Single and paired swaps in an antibody Fv aimed at an anti-sigma factor antagonist from Nitrospinota

Target, anti-sigma factor antagonist from a Nitrospinota bacterium (possibly one domain of it): MKCETRKVGNVTIFGIVGDVVFSHLNEIRETIKKEMAEATTNKFLLDLTKVGMIDSAGVGFIVSVYKTVLSNKGSFALINPNEAVESVLQTVGLTRLFKVFESEDEAIKAI
Starting antibody Fv, heavy chain (H:) and light chain (L:): VH: QVQLQQSGTELVMPGASVKMSCKASGYNFDVDATHWVKQRPGQGLEWIGSILEPHPMRSHNEKFKGKATLTVDESSSTAYMQLSSLTSEDSAVYFCSRTSHEDPDITYWGQGTSVTVSS VL: DIVLTQSPAILSVSPGERVSFSCRASQNGRSNSHWYQQRTNESPRLIIKYMTASESGIPSRFSGSGSGTDFTLSINSVESEDIADYYCQQEPGSWQTFGGGTKLELK

Predicted starting complex, target first:
Amino acid sequence: MKCETRKVGNVTIFGIVGDVVFSHLNEIRETIKKEMAEATTNKFLLDLTKVGMIDSAGVGFIVSVYKTVLSNKGSFALINPNEAVESVLQTVGLTRLFKVFESEDEAIKAI
Amino acid sequence: QVQLQQSGTELVMPGASVKMSCKASGYNFDVDATHWVKQRPGQGLEWIGSILEPHPMRSHNEKFKGKATLTVDESSSTAYMQLSSLTSEDSAVYFCSRTSHEDPDITYWGQGTSVTVSS
Amino acid sequence: DIVLTQSPAILSVSPGERVSFSCRASQNGRSNSHWYQQRTNESPRLIIKYMTASESGIPSRFSGSGSGTDFTLSINSVESEDIADYYCQQEPGSWQTFGGGTKLELK
């Protein structure tokens, strides 16, 4: 699993490649924590375009990122989860906490 | 040290309600999902439902919809479960468990609350 | 609904024997299994999570494996302190569905 960080204006985007599951989280967690700690802005997007599936550890990870962004009075949203991932997010109620966009352009304009 | 402390034994009448608690102490959790589990004497574990913080979202085993109500008080790190319209089938030990999704992931269990519904 | 079937209901063993616990899910779906130990009059304890990972403080004699709908907990040399009931649990189906349990007892 990989996490690719990019910036567009004042928005930081984390592009995840691979499954967001227990066995894959250590590498990505460290990358995102470091990038958020060093960020000069407080707008973050998690790009799920290349994510295949998510388990309960992955859900907890997304919630922990959201809580960190919220504690710094920032903005957080998700981009383009597939049907399986979105179904999990809907079932646990996370789509009520933060917005999910189909494209990066829409997400950047909204946050 | 992290601990989940559950409220004490309940002896109640049929038709009554009972509200039990599950208090977390020891350190701050990043993610607080509280799970509630029923175990009747000599029987296995049965999931009742779960509640996820920070904006409480609930899921229930269909069997317990209308029977169990889950709430949370974030300021005291305490989760609650209320059981209504009690019958002898509700006599059981009720456990809470919480999973930290920090690294490492760790799951904690309370000591259980015994409920006896007198006939 | 996903149904978890554990077999056998009772395992009778002598200390030092290798034992395996079986759990089968009614549906195939990239499930992770979790395994719990419950000694008499105690709370359940998570021992194996996400199919193969040990919880903190769990002896190395415990291991987990599986694929598809079939999941296994193994103890490679049973000790008397391992006498307990063992439950499997699965996701992502129903988040907290438990199997019926397998009792491990001494011969």

Residue numbers run sequentially along each chain as shown, not in an antibody numbering scheme. The site on the target is built mostly from helices, with a few loop residues. It offers nonpolar side chains (Phe22, Val63, Val92, Leu97), small residues (Ser56, Ala57, Gly60, Ser64, Gly93), basic ones (Arg29, Lys67, Arg96) and an acidic one, Asp55. All structures here are models, and every outcome is inferred from a structure predictor's own scoring of the interface, not from a binding measurement.

In the starting model, the heavy chain covers the site with H:Val31 on Val63, H:His55 on Leu97, H:Met57 on Gly93 and Arg96, H:His101 on Gly60, and H:Asp105 on Phe22. The light chain places L:Arg30 on Met53, L:Trp95 on Val92, and L:Lys49, L:Tyr50 and L:Ala53 around Phe22. L:Tyr50 also touches Ala57. L:Asn32 hydrogen-bonds to Asp55, and both L:Tyr50 and L:Glu91 hydrogen-bond to Ser56. This antibody is the first template.

The first design carries one swap in CDR-H1, H:V31D. It ranks worse than the template, which stays in place. H:Val31 rests against target Val63, a nonpolar partner. The model gives no reliable placement for H:Asp31, but a charged side chain is probably a poor replacement at a greasy contact.

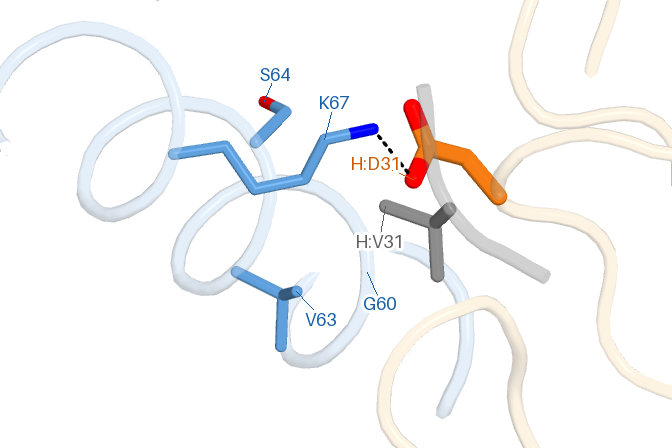
Close-up of H:V31D near target Gly60, Val63, Ser64 and Lys67, with the old side chain gray, the new one orange and the target's residues blue. Each close-up shows one of several predicted models, with close polar atoms joined by dashes; the text counts only contacts that most of the models share.

The next design combines H:V31F in CDR-H1 with H:H55I in CDR-H2. Its predicted affinity is lower, and the template is kept. The originals touch Val63 and Leu97 respectively, while neither new side chain is placed with confidence. Both replacements are nonpolar, so loss of greasy character does not explain the result; the larger Phe may fit poorly, but the pair cannot be separated.

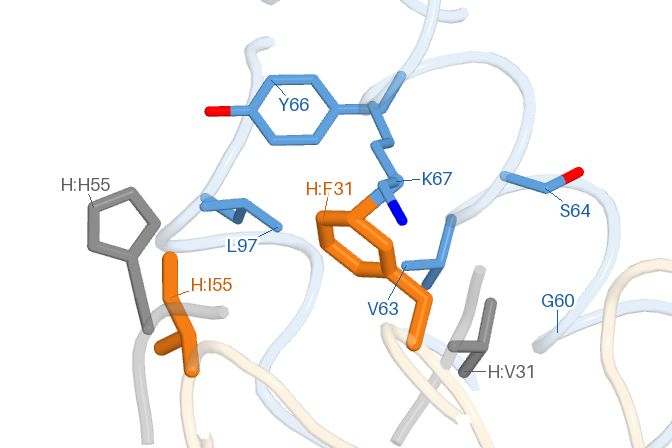
Close-up of H:V31F and H:H55I with target Gly60, Val63, Ser64, Tyr66, Lys67 and Leu97.

H:M57L in CDR-H2 is then paired with H:H101E in CDR-H3. The design comes out behind in the prediction, so the template does not change. H:Met57 lies on Gly93 and Arg96, and H:His101 on Gly60; the new contacts cannot be read reliably. A charged Glu seems ill suited to packing against a glycine, though the share of the loss due to either swap is unknown.

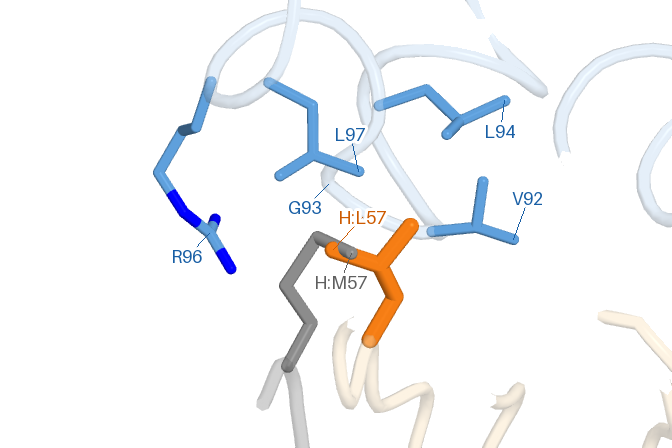
Close-up of H:M57L with target Val92, Gly93, Leu94, Arg96 and Leu97.

On the light chain, L:R30L in CDR-L1 joins L:Y50I in CDR-L2. Together they are predicted to diminish binding, and the template stands. L:Arg30 packs against Met53, while L:Tyr50 combines contact with Phe22 and Ala57 and a hydrogen bond to Ser56. Ile can pack but has no side-chain group for that hydrogen bond, which may contribute to the drop. The model does not settle where the new residues go, and the two effects stay entangled.

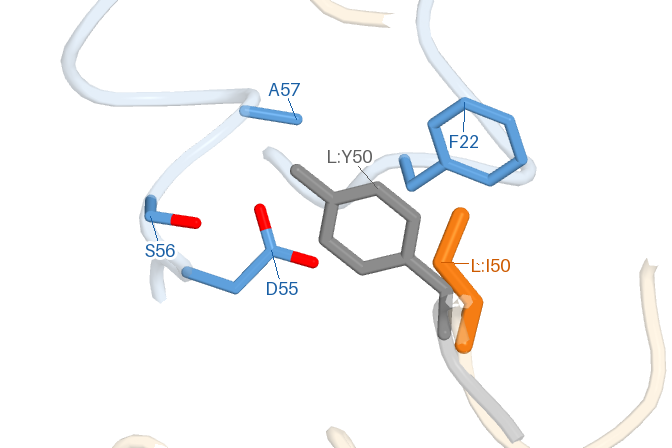
Close-up of L:Y50I, with the variant laid onto the earlier design's pose, beside target Phe22, Asp55, Ser56 and Ala57.

Another design changes two CDR-L3 residues, L:E91L and L:W95M. It ranks worse and is not carried forward. L:Glu91 hydrogen-bonds to Ser56, and L:Trp95 packs against Val92. Leu cannot make a side-chain hydrogen bond, a likely handicap beside a polar serine, but the modelled contacts are too uncertain to show what replaces either interaction, or which swap costs more.

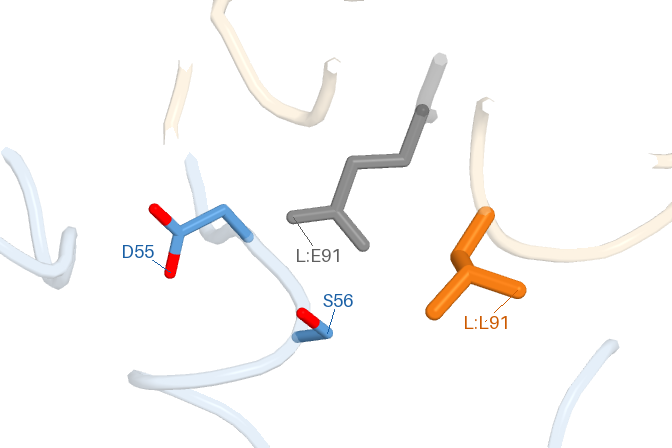
Close-up of L:E91L with target Asp55 and Ser56.

L:E91F tests the same CDR-L3 position alone. The modelled interaction gets weaker, and the template remains as it was. Here the loss belongs to a single swap: the acidic residue that hydrogen-bonds to Ser56 gives way to an aromatic one that cannot do so through its side chain. That missing polar contact is the probable reason, although the position of L:Phe91 itself is unclear.

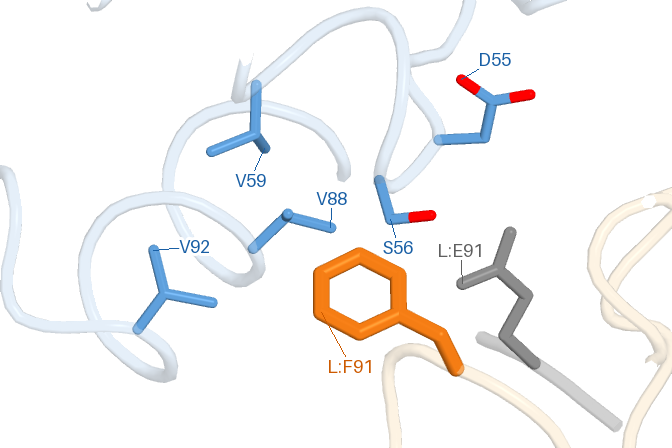
Close-up of L:E91F with target Asp55, Ser56, Val59, Val88 and Val92.

H:H101E returns in CDR-H3, now alongside L:E91N in CDR-L3. This design also ranks worse, leaving the template untouched. The original residues contact Gly60 and hydrogen-bond to Ser56. Asn is polar and could in principle form hydrogen bonds, so polarity alone may not be enough at L:91; it is shorter than Glu and uncharged. With both new placements uncertain, neither swap can be blamed on its own.

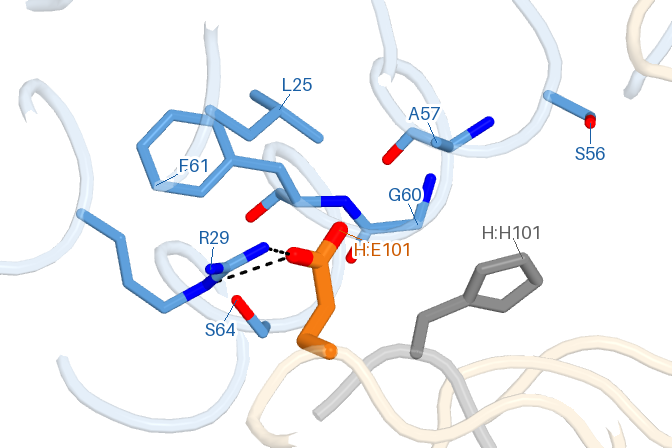
Close-up of H:H101E with target Leu25, Arg29, Ser56, Ala57, Gly60, Phe61 and Ser64.

H:M57H changes one residue in CDR-H2. It ranks better and becomes the new template. H:Met57 packs against Gly93 and Arg96; H:His57 keeps Gly93, adds Val92, and hydrogen-bonds through its side chain to the backbone of Thr91. A ring that can both pack and hydrogen-bond plausibly suits this mixed surface better than a purely nonpolar chain. The antibody also shifts on the target: H:Asp30 gains a salt bridge with Lys67, H:Val31 reaches Leu97 and H:Leu52 reaches Gly93, while H:Asp105 lets go of Phe22. The improvement belongs to the swap, but perhaps not to its local contacts alone.

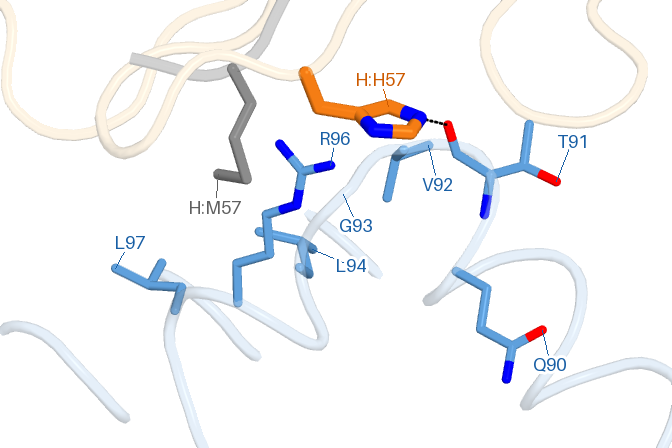
Close-up of H:M57H with target Gln90, Thr91, Val92, Gly93, Leu94, Arg96 and Leu97.

From this template, H:H55V in CDR-H2 is combined with H:D103E in CDR-H3. The pair is predicted to boost binding and is carried forward. H:His55 had been on Leu97; H:Val55 sits on Gly93 instead. H:Asp103 had packed against Arg29 and formed a salt bridge with it, whereas H:Glu103 only grazes Asn26 and Arg29 in this model. The pose moves again, bringing H:Val31 onto Gly60 and Ser64 and H:Pro54 onto Lys67, at the cost of H:Val31 on Leu97, H:Leu52 on Gly93 and the packing of H:Asp30 on Lys67. The gain may come from this resettling of nonpolar side chains, since the local change at H:103 looks like a loss. The credit cannot be split.

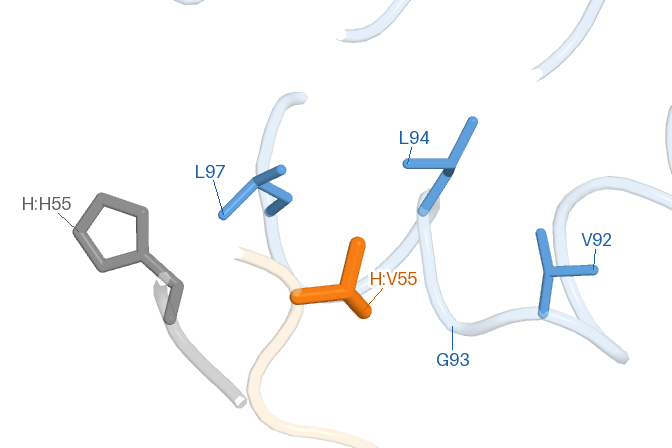
Close-up of H:H55V, with the old binder laid onto the new pose, beside target Val92, Gly93, Leu94 and Leu97.

H:V31D is now tried again, in the new setting. It ranks far worse, and the template holds. H:Val31 here touches Gly60, Val63 and Ser64, a broader set of contacts than in the starting antibody. The placement of H:Asp31 is again unreliable, but putting a charge where a small nonpolar side chain packs is the likeliest problem.

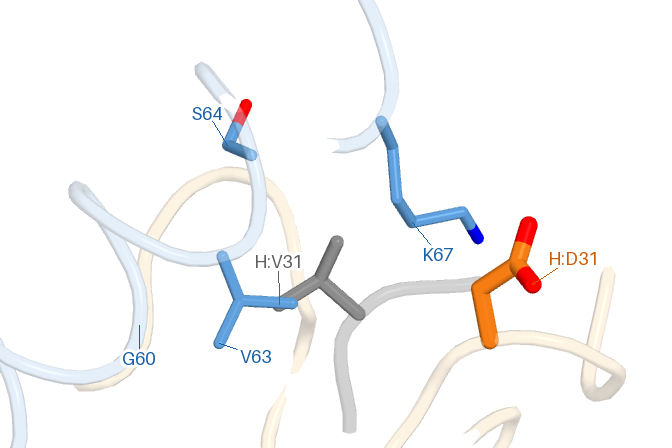
Close-up of H:V31D, with the variant laid onto the earlier design's pose, beside target Gly60, Val63, Ser64 and Lys67.

Two further CDR-H2 changes come together, H:P56A and H:S59L. The design ranks level with the template and is not adopted. H:Pro56 packs against Leu97, and H:Ala56 has no lasting contact. H:Ser59 only brushes Thr91 and Val92, while H:Leu59 packs against Thr91. Elsewhere, H:Leu52 gains Val92, H:His57 hydrogen-bonds to the backbone of Thr91 and H:His101 reaches Ala57, but H:Val31 loses Gly60, Val63 and Ser64. The gains and losses may simply offset each other.

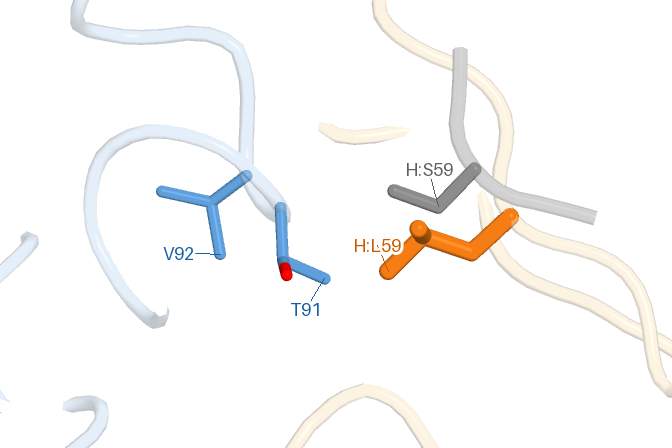
Close-up of H:S59L with target Thr91 and Val92.

In CDR-H3, H:H101L is paired with H:E102P. This design comes out ahead in the prediction and replaces the template. H:His101 packs against Ser56 and Gly60 and makes a hydrogen bond to Arg29 from its own backbone; H:Leu101 retains only the Gly60 contact. H:Glu102 merely skims Ser64, but H:Pro102 packs against Gly60, Phe61 and Ser64. H:Asp30 also gains a hydrogen bond to Ser64. Swapping a charged side chain for a compact nonpolar one probably suits this patch, though the two swaps were not tested apart.

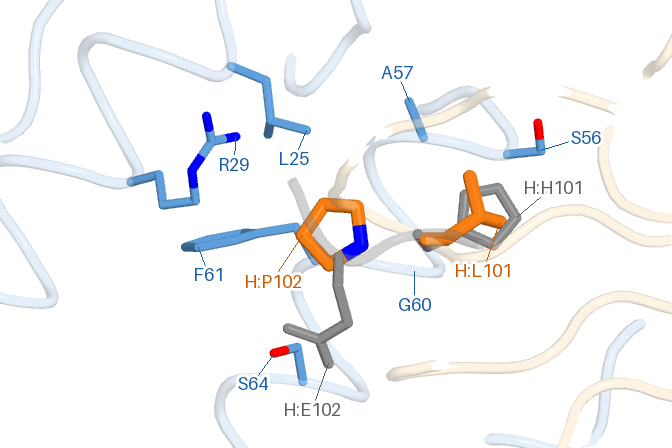
Close-up of H:H101L and H:E102P with target Leu25, Arg29, Ser56, Ala57, Gly60, Phe61 and Ser64.

L:S31E alters CDR-L1. Predicted affinity is lower, and the template is retained. L:Ser31 makes only marginal contact with Met53, and L:Glu31 makes none that lasts. Neighboring L:Arg30 gains packing on Met53, but L:Asn32 loses its hydrogen bond to Asp55. Adding a negative charge near acidic Asp55 may be unfavorable.

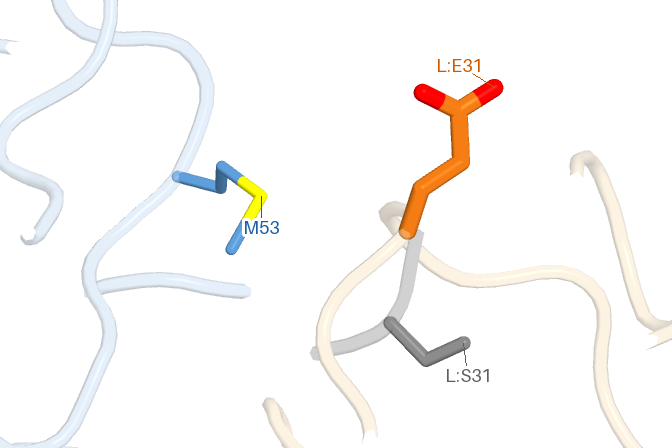
Close-up of L:S31E with target Met53.

H:P102D in CDR-H3 is next joined by L:S94Y in CDR-L3. The design ranks worse, so the template is unchanged. H:Pro102 packs against Gly60, Phe61 and Ser64; H:Asp102 just skims Ser64. L:Ser94 has no settled contact, whereas L:Tyr94 packs against Val59 and Val92. L:Arg30 gains Met53, and L:Asn32 exchanges its hydrogen bond to Asp55 for packing there. H:Asp30 loses both its hydrogen bond to Ser64 and its salt bridge with Lys67. The added aromatic contact evidently does not make up for the other changes, and loss of nonpolar packing at H:102 is one plausible cause.

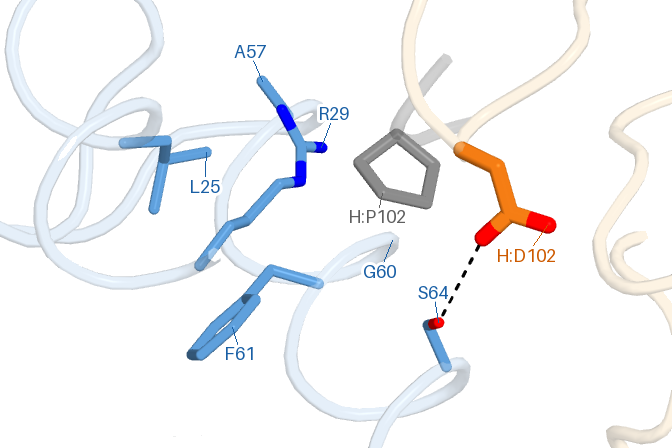
Close-up of H:P102D with target Leu25, Arg29, Ala57, Gly60, Phe61 and Ser64.

L:E91F is repeated on the current template. It ranks far worse and is not kept. L:Glu91 packs against Ser56 and hydrogen-bonds to both its side chain and its backbone, despite lying close to the like charge of Asp55. L:Phe91 still packs against Ser56 but has neither hydrogen bond, and L:Asn32 loses its own to Asp55. Lost polar contacts are the likely reason; packing alone does not replace them.

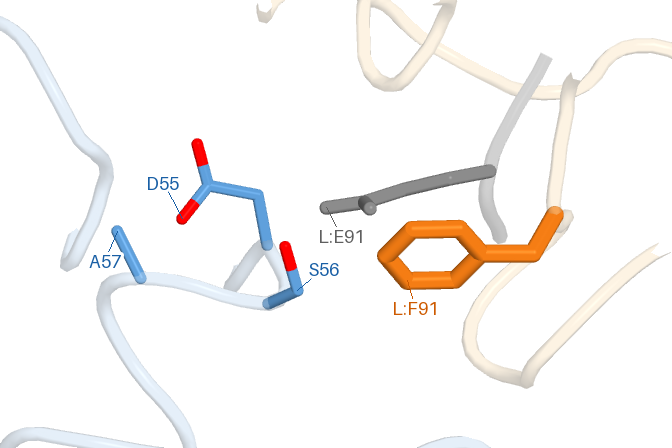
Close-up of L:E91F with target Asp55, Ser56 and Ala57.

The best design overall is therefore the template carrying H:H55V, H:M57H, H:H101L, H:E102P and H:D103E. It ranks far better than the starting antibody, with moderate confidence in its modelled interface.

Best design, heavy and light chains: VH: QVQLQQSGTELVMPGASVKMSCKASGYNFDVDATHWVKQRPGQGLEWIGSILEPVPHRSHNEKFKGKATLTVDESSSTAYMQLSSLTSEDSAVYFCSRTSLPEPDITYWGQGTSVTVSS VL: DIVLTQSPAILSVSPGERVSFSCRASQNGRSNSHWYQQRTNESPRLIIKYMTASESGIPSRFSGSGSGTDFTLSINSVESEDIADYYCQQEPGSWQTFGGGTKLELK

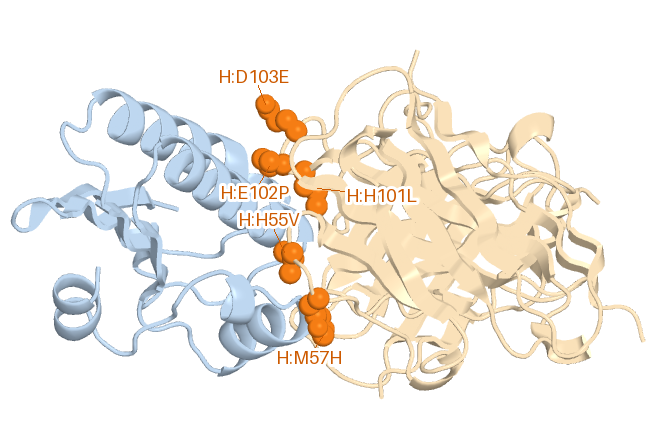
The whole final complex, with the target pale blue, the binder pale orange and the side chains that differ from the start shown as orange spheres.

The predictions favor a heavy chain that presents compact nonpolar side chains to the helical surface. H:31 should stay Val, set against Val63 and Ser64: Asp loses twice on its own, and Phe loses in a pair. Pro at H:102 covers Gly60, Phe61 and Ser64, with Leu beside it at H:101 on Gly60; acidic residues at either position appear only in losing pairs. At H:55, Val appears in a winning pair and Ile in a losing one, so the preference is tentative. His at H:57 has the clearest support, as a single swap, although in the final model it packs on Gly93 without the hydrogen bond to Thr91.

Charge helps where it meets a partner. H:Asp30 pairs with Lys67, and H:Glu103 forms a salt bridge with Arg29 in the final model. On the light chain, L:91 calls for Glu to hydrogen-bond with Ser56; Phe fails alone, and Leu and Asn fail in pairs. L:Tyr50, which packs and hydrogen-bonds at once, and L:Asn32, which hydrogen-bonds to Asp55, are sensible to keep, though neither was tested alone. What the predictions advise against is charge at H:31, an aromatic in place of L:Glu91, and extra negative charge at L:31.